# Nanobody mutations against a Companilactobacillus death-on-curing protein

This site on the Companilactobacillus death-on-curing protein mixes nonpolar helical surface with aspartates and arginines. A binder has to cover the greasy side chains while leaving the charged ones in contact with water or a polar partner.

Target sequence: MKNMENKLEKLTYDQIVAIHLAINDSEEITFSEKRLQSNVEFLNQFDNLNVYLTHLFCTIICDDIFAKDNIQTAIVAMDFFLRRNGYCLDLANKEEHKTIMDLVKTIQDSRELKKTELNYIQSRLADCVHPYSD

Starting nanobody (VHH) sequence: QVQLVESGGGSAQPGGSLRLSCAVSGSLLNIIAMGWFRQAPGKQRELVARIFTNVGITNYADSVKGRFTISRDNGWNTVYLQSNSLKPEDSAVYYCNVKDIDVPGSSLENYWGQGTQVTVSS

This is the structural model for those sequences.
């Protein structure tokens, strides 16, 4: 019953750039176009919401796609993706905010995220995902 | 048909407070950020404060940190700037800004209010 052929609305290259532009008010931004293109192609293989969300979060932070504001870009990108698919984050909730920021530290401290780390991140992110109610 | 209506501007004494409001109306489906910019005569428009609507991340200009607080209502249709401990250098026209992503085109859209004057006497 769950996952009855729900097609994920995935983020495009241009949407990720637009999110970063919203965070950075400079019209001139520095980023690796090739790396972002590769990451978007990598993400497109995932059709499970929680799996896609986890890899979206981790790839933006780990690969330093943008010169700055990668953490903020990743978080806003997650929320934008979730809203497109009927969910949202609520970082006004202090416990969930702390959970997300602790995960950022985990991702940044890791040279290479192994399957156990990815499963942990996925589980903790899922705790912060809520149905979008408006 | 998007409209941004600012209110709450006016005159204040040094050390005083003002609360700016910006009400958003119209069909914006993917608002990601709301905020305030200001422009004093002879200066460039600068970011004062911004909030990323659902995630609650905020950005403040260094000059206003600790004195100004940005917030929003639960409906995501109104953003507020509580401006405390006002200084003469805070005098400017304050503009509401809303950032939306147009999903079909995947482009960032910026919407601006008409501006509201804040004047702090010297």
């Amino acid at each position: 019953m769950k996952n009855m052929e729900n097609k994920l609305e995935k983020l495009t290259y241009d949407q990720i750039v637009a999110i970063h532009l919203a965070i950075n008010d400079s019209e001139e931004i520095t980023f690796s176009e090739k790396r972002l293109q590769s990451n978007v192609e990598f993400l497109n293989q995932f059709d499970n919401l929680n799996v896609y969300l986890t890899h979206l979060f981790c790839t933006i932070i780990c690969d330093d796609i943008f010169a700055k504001d990668n953490i903020q870009t990743a978080i806003v990108a997650m929320d934008f993706f979730l809203r497109r698919n009927g969910y949202c984050l609520d970082l006004a909730n202090k416990e969930e905010h702390k959970t997300i920021m602790d995960l950022v530290k985990t991702i940044q401290d890791s040279r290479e995220l192994k399957k156990t780390e990815l499963n942990y991140i996925q589980s903790r992110l899922a705790d912060c995902v809520h149905p979008y109610s408006d | 048909q998007v409209q941004l209506v600012e209110s709450g501007g006016g005159s204040a004494q040094p050390g005083g407070s003002l609360r700016l409001s910006c009400a958003v109306s119209g069909s914006l489906l993917n608002i990601i950020a709301m905020g305030w910019f200001r422009q004093a005569p002879g200066k460039q428009r600068e970011l004062v404060a911004r909030i990323f609507t659902n995630v609650g991340i905020t950005n403040y200009a260094d000059s206003v940190k600790g004195r100004f607080t940005i917030s929003r209502d639960n409906g995501w249709n109104t953003v507020y700037l509580q401006s405390n401990s006002l200084k003469p250098e805070d005098s400017a026209v304050y503009y509401c800004n809303v950032k939306d992503i147009d999903v079909p085109g995947s482009s960032l859209e910026n919407y601006w209010g008409q501006g509201t004057q804040v004047t702090v006497s010297s």

All structures and binding outcomes here are computed predictions, and none has been measured experimentally. Residues are numbered sequentially along each chain, without an antibody numbering scheme. Every mutation is in the binder, and each mutant is compared with the current lead, initially the starting nanobody.

## Serine 106 to tyrosine

Changing serine 106 to tyrosine in CDR3 is predicted to be harmful. Ser106 hydrogen bonds to target Thr12 and Gln15 and rests against Asp14, whereas the tyrosine only grazes this area. Binder Asn54 and Val103 also lose contact with target Arg83 and Arg84, respectively, although the binder's Ile31 backbone gains a hydrogen bond to Arg83. The ring may be too bulky here.

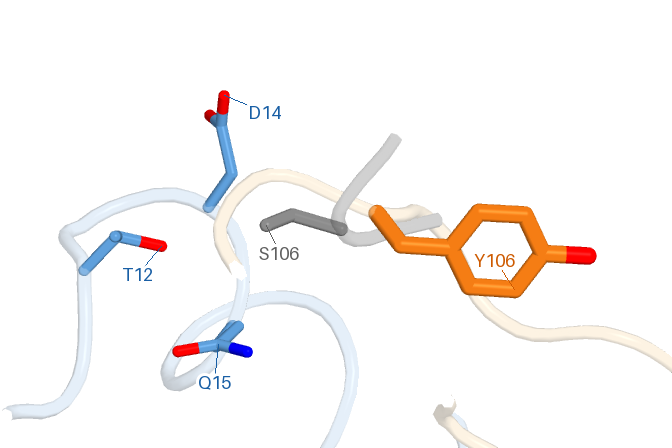
Serine 106 to tyrosine near target Thr12, Asp14 and Gln15, with the old side chain gray, the new one orange and target residues blue. Here and below, any dashes link polar atoms that lie close in one sampled model; the text goes by what most predictions agree on, which may be fewer bonds.

## Serine 107 to arginine

The neighboring mutation, serine 107 to arginine, is predicted to be harmless but brings no gain. Both side chains merely brush target Ala18, so the added charge apparently finds no partner. The lead is unchanged.

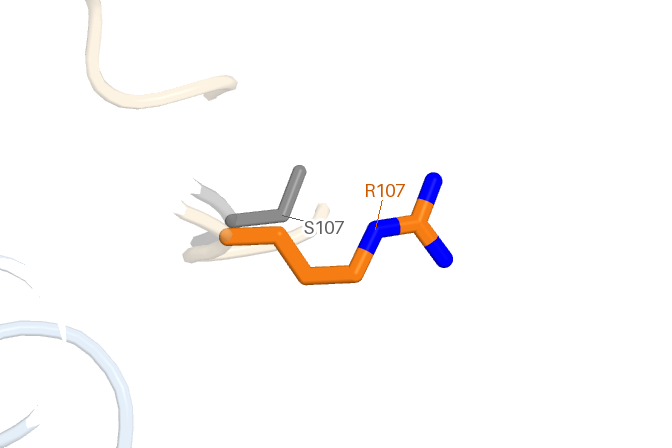
Serine 107 to arginine, with no target residue near enough to be drawn.

## Serine 107 to isoleucine

Serine 107 to isoleucine is also predicted to make little difference. Isoleucine makes a nonpolar contact with target Ala18, and binder Asp102 gains a hydrogen bond to target Gln15. However, binder Ile101 and Val103 part from target Ile19 and Arg84. Gains and losses may cancel, and the serine stays.

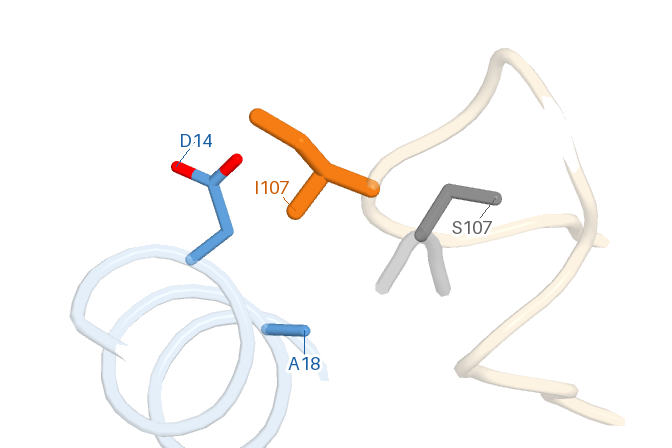
Serine 107 to isoleucine, with target Asp14 and Ala18.

## Asparagine 54 to aspartate and asparagine 59 to tyrosine

Together, asparagine 54 to aspartate and asparagine 59 to tyrosine, both in CDR2, are predicted to be harmful. Asp54 turns the hydrogen bond with target Arg83 into a salt bridge, but also brings negative charge close to target Asp79. Position 59 stays at the fringe of target Gln72. Repulsion is a plausible cause, though neither mutation is tested alone.

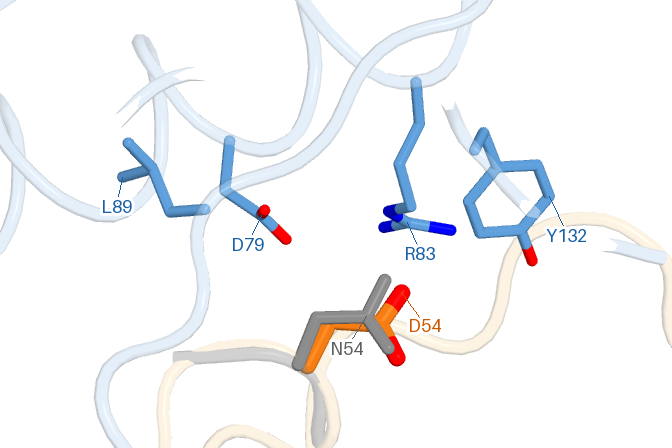
Asparagine 54 to aspartate, with target Asp79, Arg83, Leu89 and Tyr132.

## Phenylalanine 52 to aspartate and serine 107 to aspartate

The prediction for phenylalanine 52 to aspartate with serine 107 to aspartate is strongly harmful. The mutant cannot be placed reliably on the target. In the lead, Phe52 of CDR2 covers target Ala22, Ile23 and Val76, a nonpolar patch ill suited to a carboxylate. Since position 107 tolerates other changes, Asp52 is the likelier cause, but this pair cannot establish that.

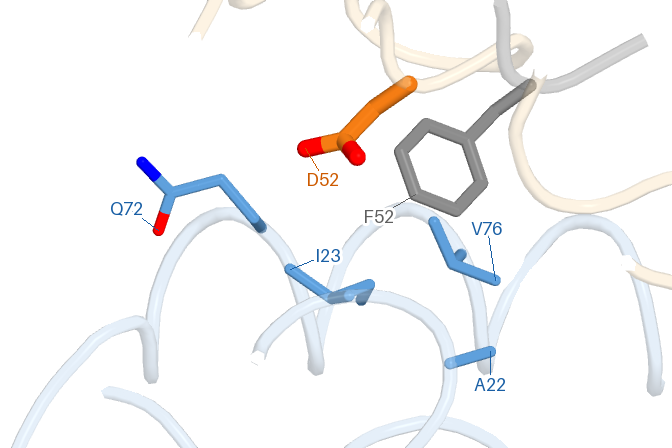
Phenylalanine 52 to aspartate, with target Ala22, Ile23, Gln72 and Val76.

## Isoleucine 101 to arginine and leucine 108 to alanine

In CDR3, isoleucine 101 to arginine combined with leucine 108 to alanine is predicted to be very harmful. No dependable binding arrangement emerges. In the lead, Ile101 lies against target Ala18, Ile19 and Phe80, and Leu108 against Ala18, Leu21 and Ala22. Adding charge at one position and trimming the other probably disrupts this hydrophobic cover, in unknown shares.

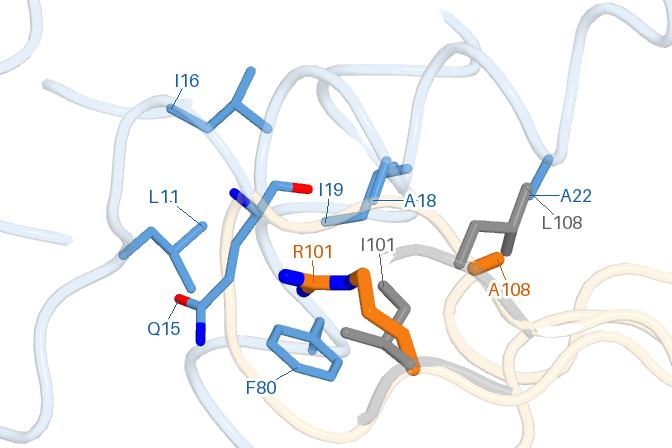
Isoleucine 101 to arginine and leucine 108 to alanine, laid onto the earlier design's pose, with target residues including Ala18, Ile19, Ala22 and Phe80.

## Leucine 28 to lysine and serine 106 to glycine

Pairing leucine 28 to lysine with serine 106 to glycine is predicted to be helpful, and this mutant becomes the current lead. Position 28, in CDR1, has no persistent target contact before or after. Glycine gives up the serine's hydrogen bonds, so their loss alone may not explain the earlier tyrosine result. Binder Asn30 gains a hydrogen bond to target Arg84, and binder Ile32 reaches target Ile19. The loops may settle better, but neither mutation can be credited separately.

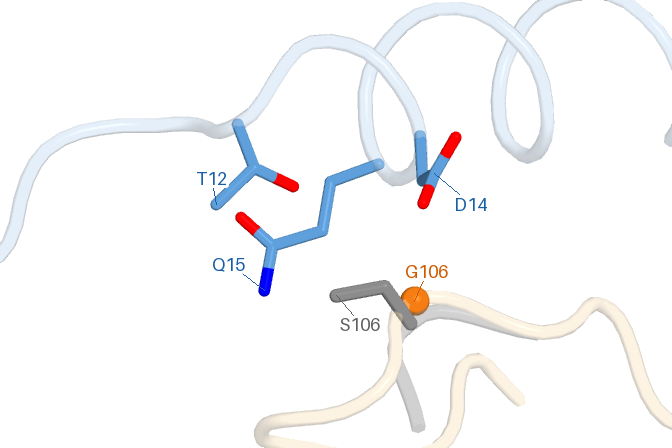
Serine 106 to glycine, with target Thr12, Asp14 and Gln15.

## Phenylalanine 52 to tyrosine and threonine 53 to leucine

A harmful effect is predicted for phenylalanine 52 to tyrosine with threonine 53 to leucine. Tyr52 keeps target Ile23 and Val76 but loses Ala22, while Leu53, in CDR2, only skims target Asp79 and Arg83. Binder Ile57 also leaves target Gln72. Either enlarged side chain could be displacing the loop.

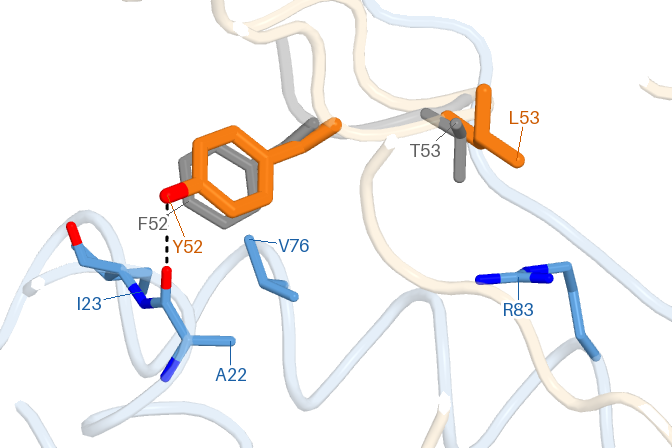
Phenylalanine 52 to tyrosine and threonine 53 to leucine, with target Ala22, Ile23, Val76 and Arg83.

## Asparagine 54 to tyrosine

Asparagine 54 to tyrosine is predicted to be harmful. In the current lead, Asn54 sits loosely beside target Asp79, Arg83 and the loop from Cys88 to Leu91. Tyrosine leans on Arg83, and binder Asn30 loses its hydrogen bond to target Arg84. A large ring here may disturb how CDR1 meets the arginines.

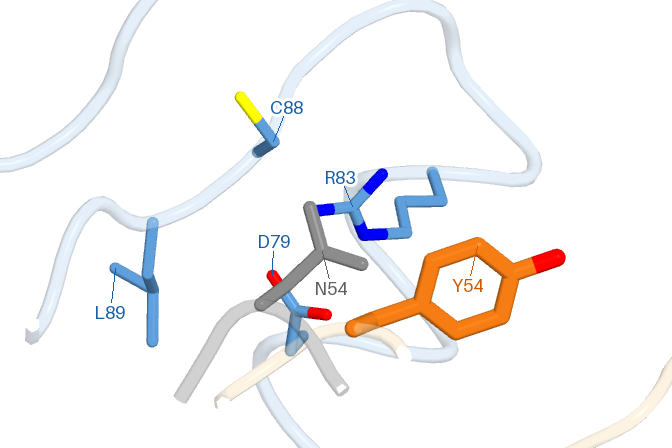
Asparagine 54 to tyrosine, with target Asp79, Arg83, Cys88 and Leu89.

## Threonine 53 to valine

With threonine 53 to valine, the predicted effect is helpful, and the mutation is carried forward. Valine swaps a hydroxyl for a methyl while keeping the branched shape, and like threonine it hardly meets the target. The benefit may be indirect: neighboring Asn54 gains a hydrogen bond to target Asp79, although binder Val55 loses target Leu91.

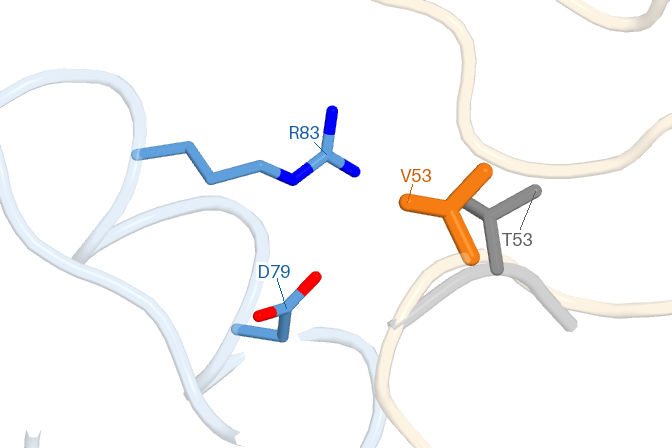
Threonine 53 to valine, with target Asp79 and Arg83.

## Phenylalanine 52 to valine and valine 103 to serine

Combining phenylalanine 52 to valine with valine 103 to serine is predicted to be severely harmful. Val52 retains only target Ile23 from the patch the ring covers. In CDR3, Ser103 replaces a nonpolar contact with target Arg84 by a hydrogen bond. Binder Asn54 also loses its backbone hydrogen bond to target Leu91. Valine is probably too small at position 52, though the serine may contribute.

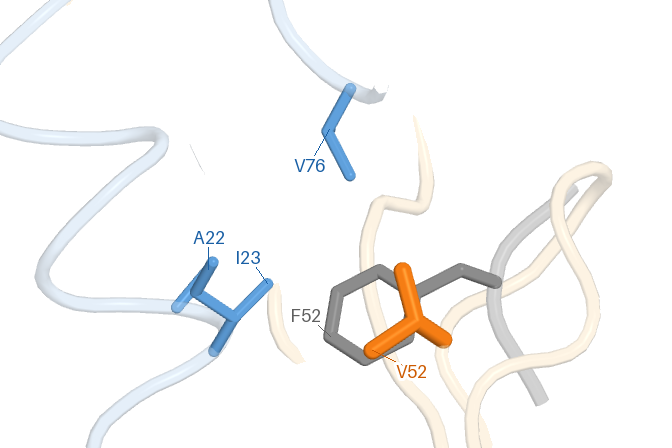
Phenylalanine 52 to valine, with target Ala22, Ile23 and Val76.

## Isoleucine 32 to valine and valine 53 to aspartate

Isoleucine 32 to valine, made alongside valine 53 to aspartate, is predicted to be harmful. The shorter CDR1 side chain scarcely reaches target Ala22 and Phe80, which Ile32 contacts well. Asp53 remains peripheral but puts negative charge near target Asp79, and binder Asn54 loses its hydrogen bonds to target Asp79 and Leu91. Either mutation could be responsible.

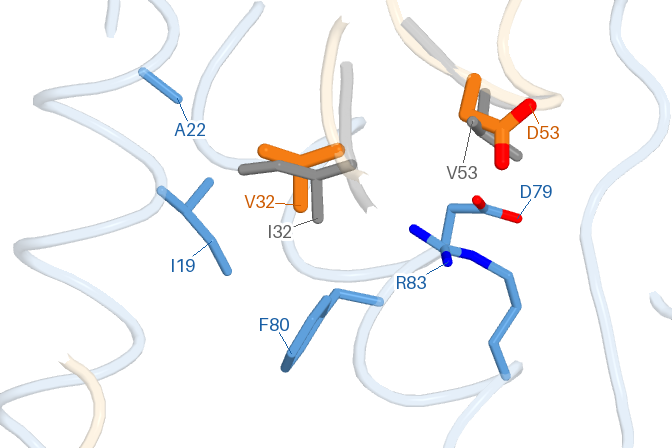
Isoleucine 32 to valine and valine 53 to aspartate, with target Ile19, Ala22, Asp79, Phe80 and Arg83.

## Phenylalanine 52 to tyrosine

On its own, phenylalanine 52 to tyrosine is predicted to be highly harmful. Tyrosine gains a hydrogen bond to the backbone of target Ile23 but again loses Ala22. The new bond apparently cannot pay for fitting a hydroxyl into this nonpolar patch.

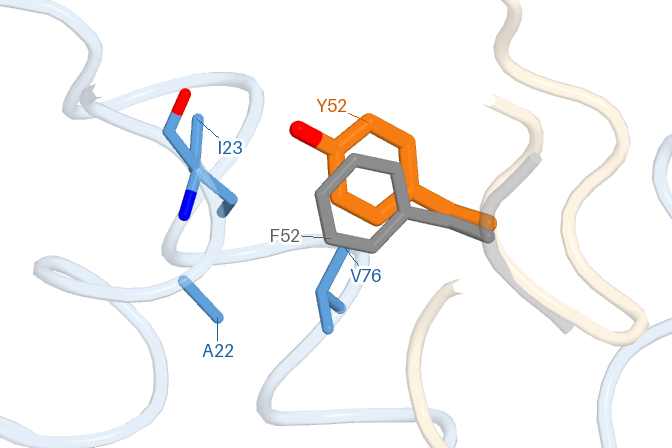
Phenylalanine 52 to tyrosine, with target Ala22, Ile23 and Val76.

## Asparagine 30 to aspartate

In CDR1, asparagine 30 to aspartate is predicted to be helpful, giving a new lead. Asn30 touches target Phe80 and hydrogen bonds to Arg84, whereas Asp30 forms a salt bridge with Arg84. The backbones of binder Lys28 and Leu29 also gain hydrogen bonds to target Arg83. The charge pair probably anchors the loop against both arginines.

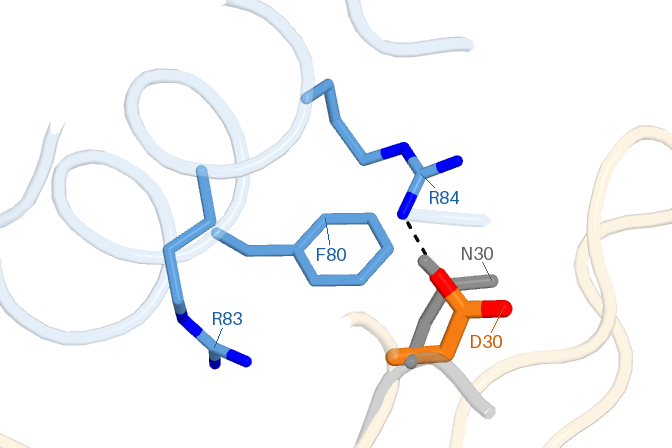
Asparagine 30 to aspartate, with target Phe80, Arg83 and Arg84.

## Asparagine 54 to tyrosine in the Asp30 background

In this lead, asparagine 54 to tyrosine is predicted to be very harmful. Asn54 now hydrogen bonds to target Asp79 and, backbone to backbone, to Leu91. Tyrosine forfeits both and lies against target Arg83, which loses its bonds to binder Lys28 and Leu29. The penalty may be larger than before because there is more to disrupt.

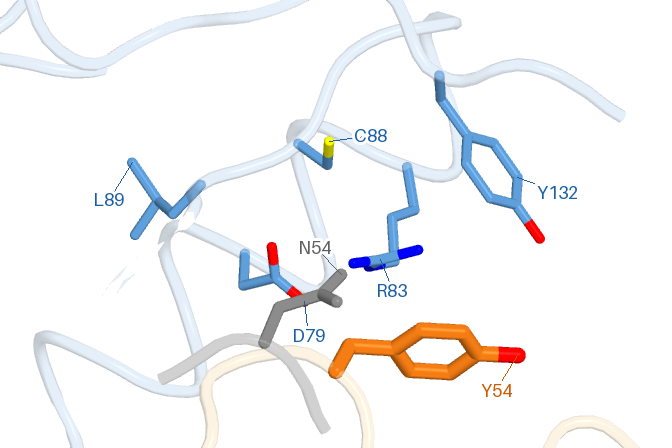
Asparagine 54 to tyrosine, with target Asp79, Arg83, Cys88, Leu89 and Tyr132.

## The final design and what the target favors

The best design carries leucine 28 to lysine, asparagine 30 to aspartate, threonine 53 to valine and serine 106 to glycine. It is predicted to bind far better than the start, with a confidently modelled interface.

Final sequence: QVQLVESGGGSAQPGGSLRLSCAVSGSKLDIIAMGWFRQAPGKQRELVARIFVNVGITNYADSVKGRFTISRDNGWNTVYLQSNSLKPEDSAVYYCNVKDIDVPGGSLENYWGQGTQVTVSS

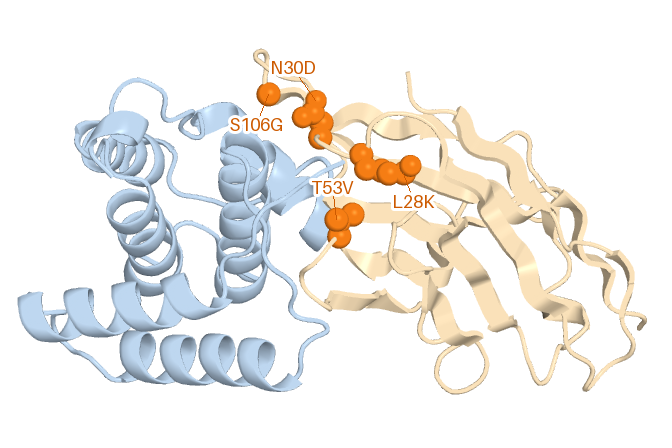
The final complex, with the target pale blue, the binder pale orange and side chains that differ from the start as orange spheres.

The predictions favor full hydrophobic coverage of target Ala18, Ile19, Leu21, Ala22, Ile23, Val76 and Phe80. Binder Phe52 is best supported in this role, while the evidence for Ile32, Ile101 and Leu108 comes from paired mutations.

At the polar edge, they favor binder Asp30 facing target Arg84, the CDR1 backbone bonded to target Arg83, and neutral Asn54 beside target Asp79, with Val53 next to it. Binder Arg50 supplies a salt bridge to target Asp25, though it is never varied. Position 106 appears to suit a small residue, and position 107 tolerates serine, arginine or isoleucine.

The predictions argue against tyrosine at 52, 54 or 106 and, less conclusively, against shrinking or charging the hydrophobic residues or placing a carboxylate near target Asp79.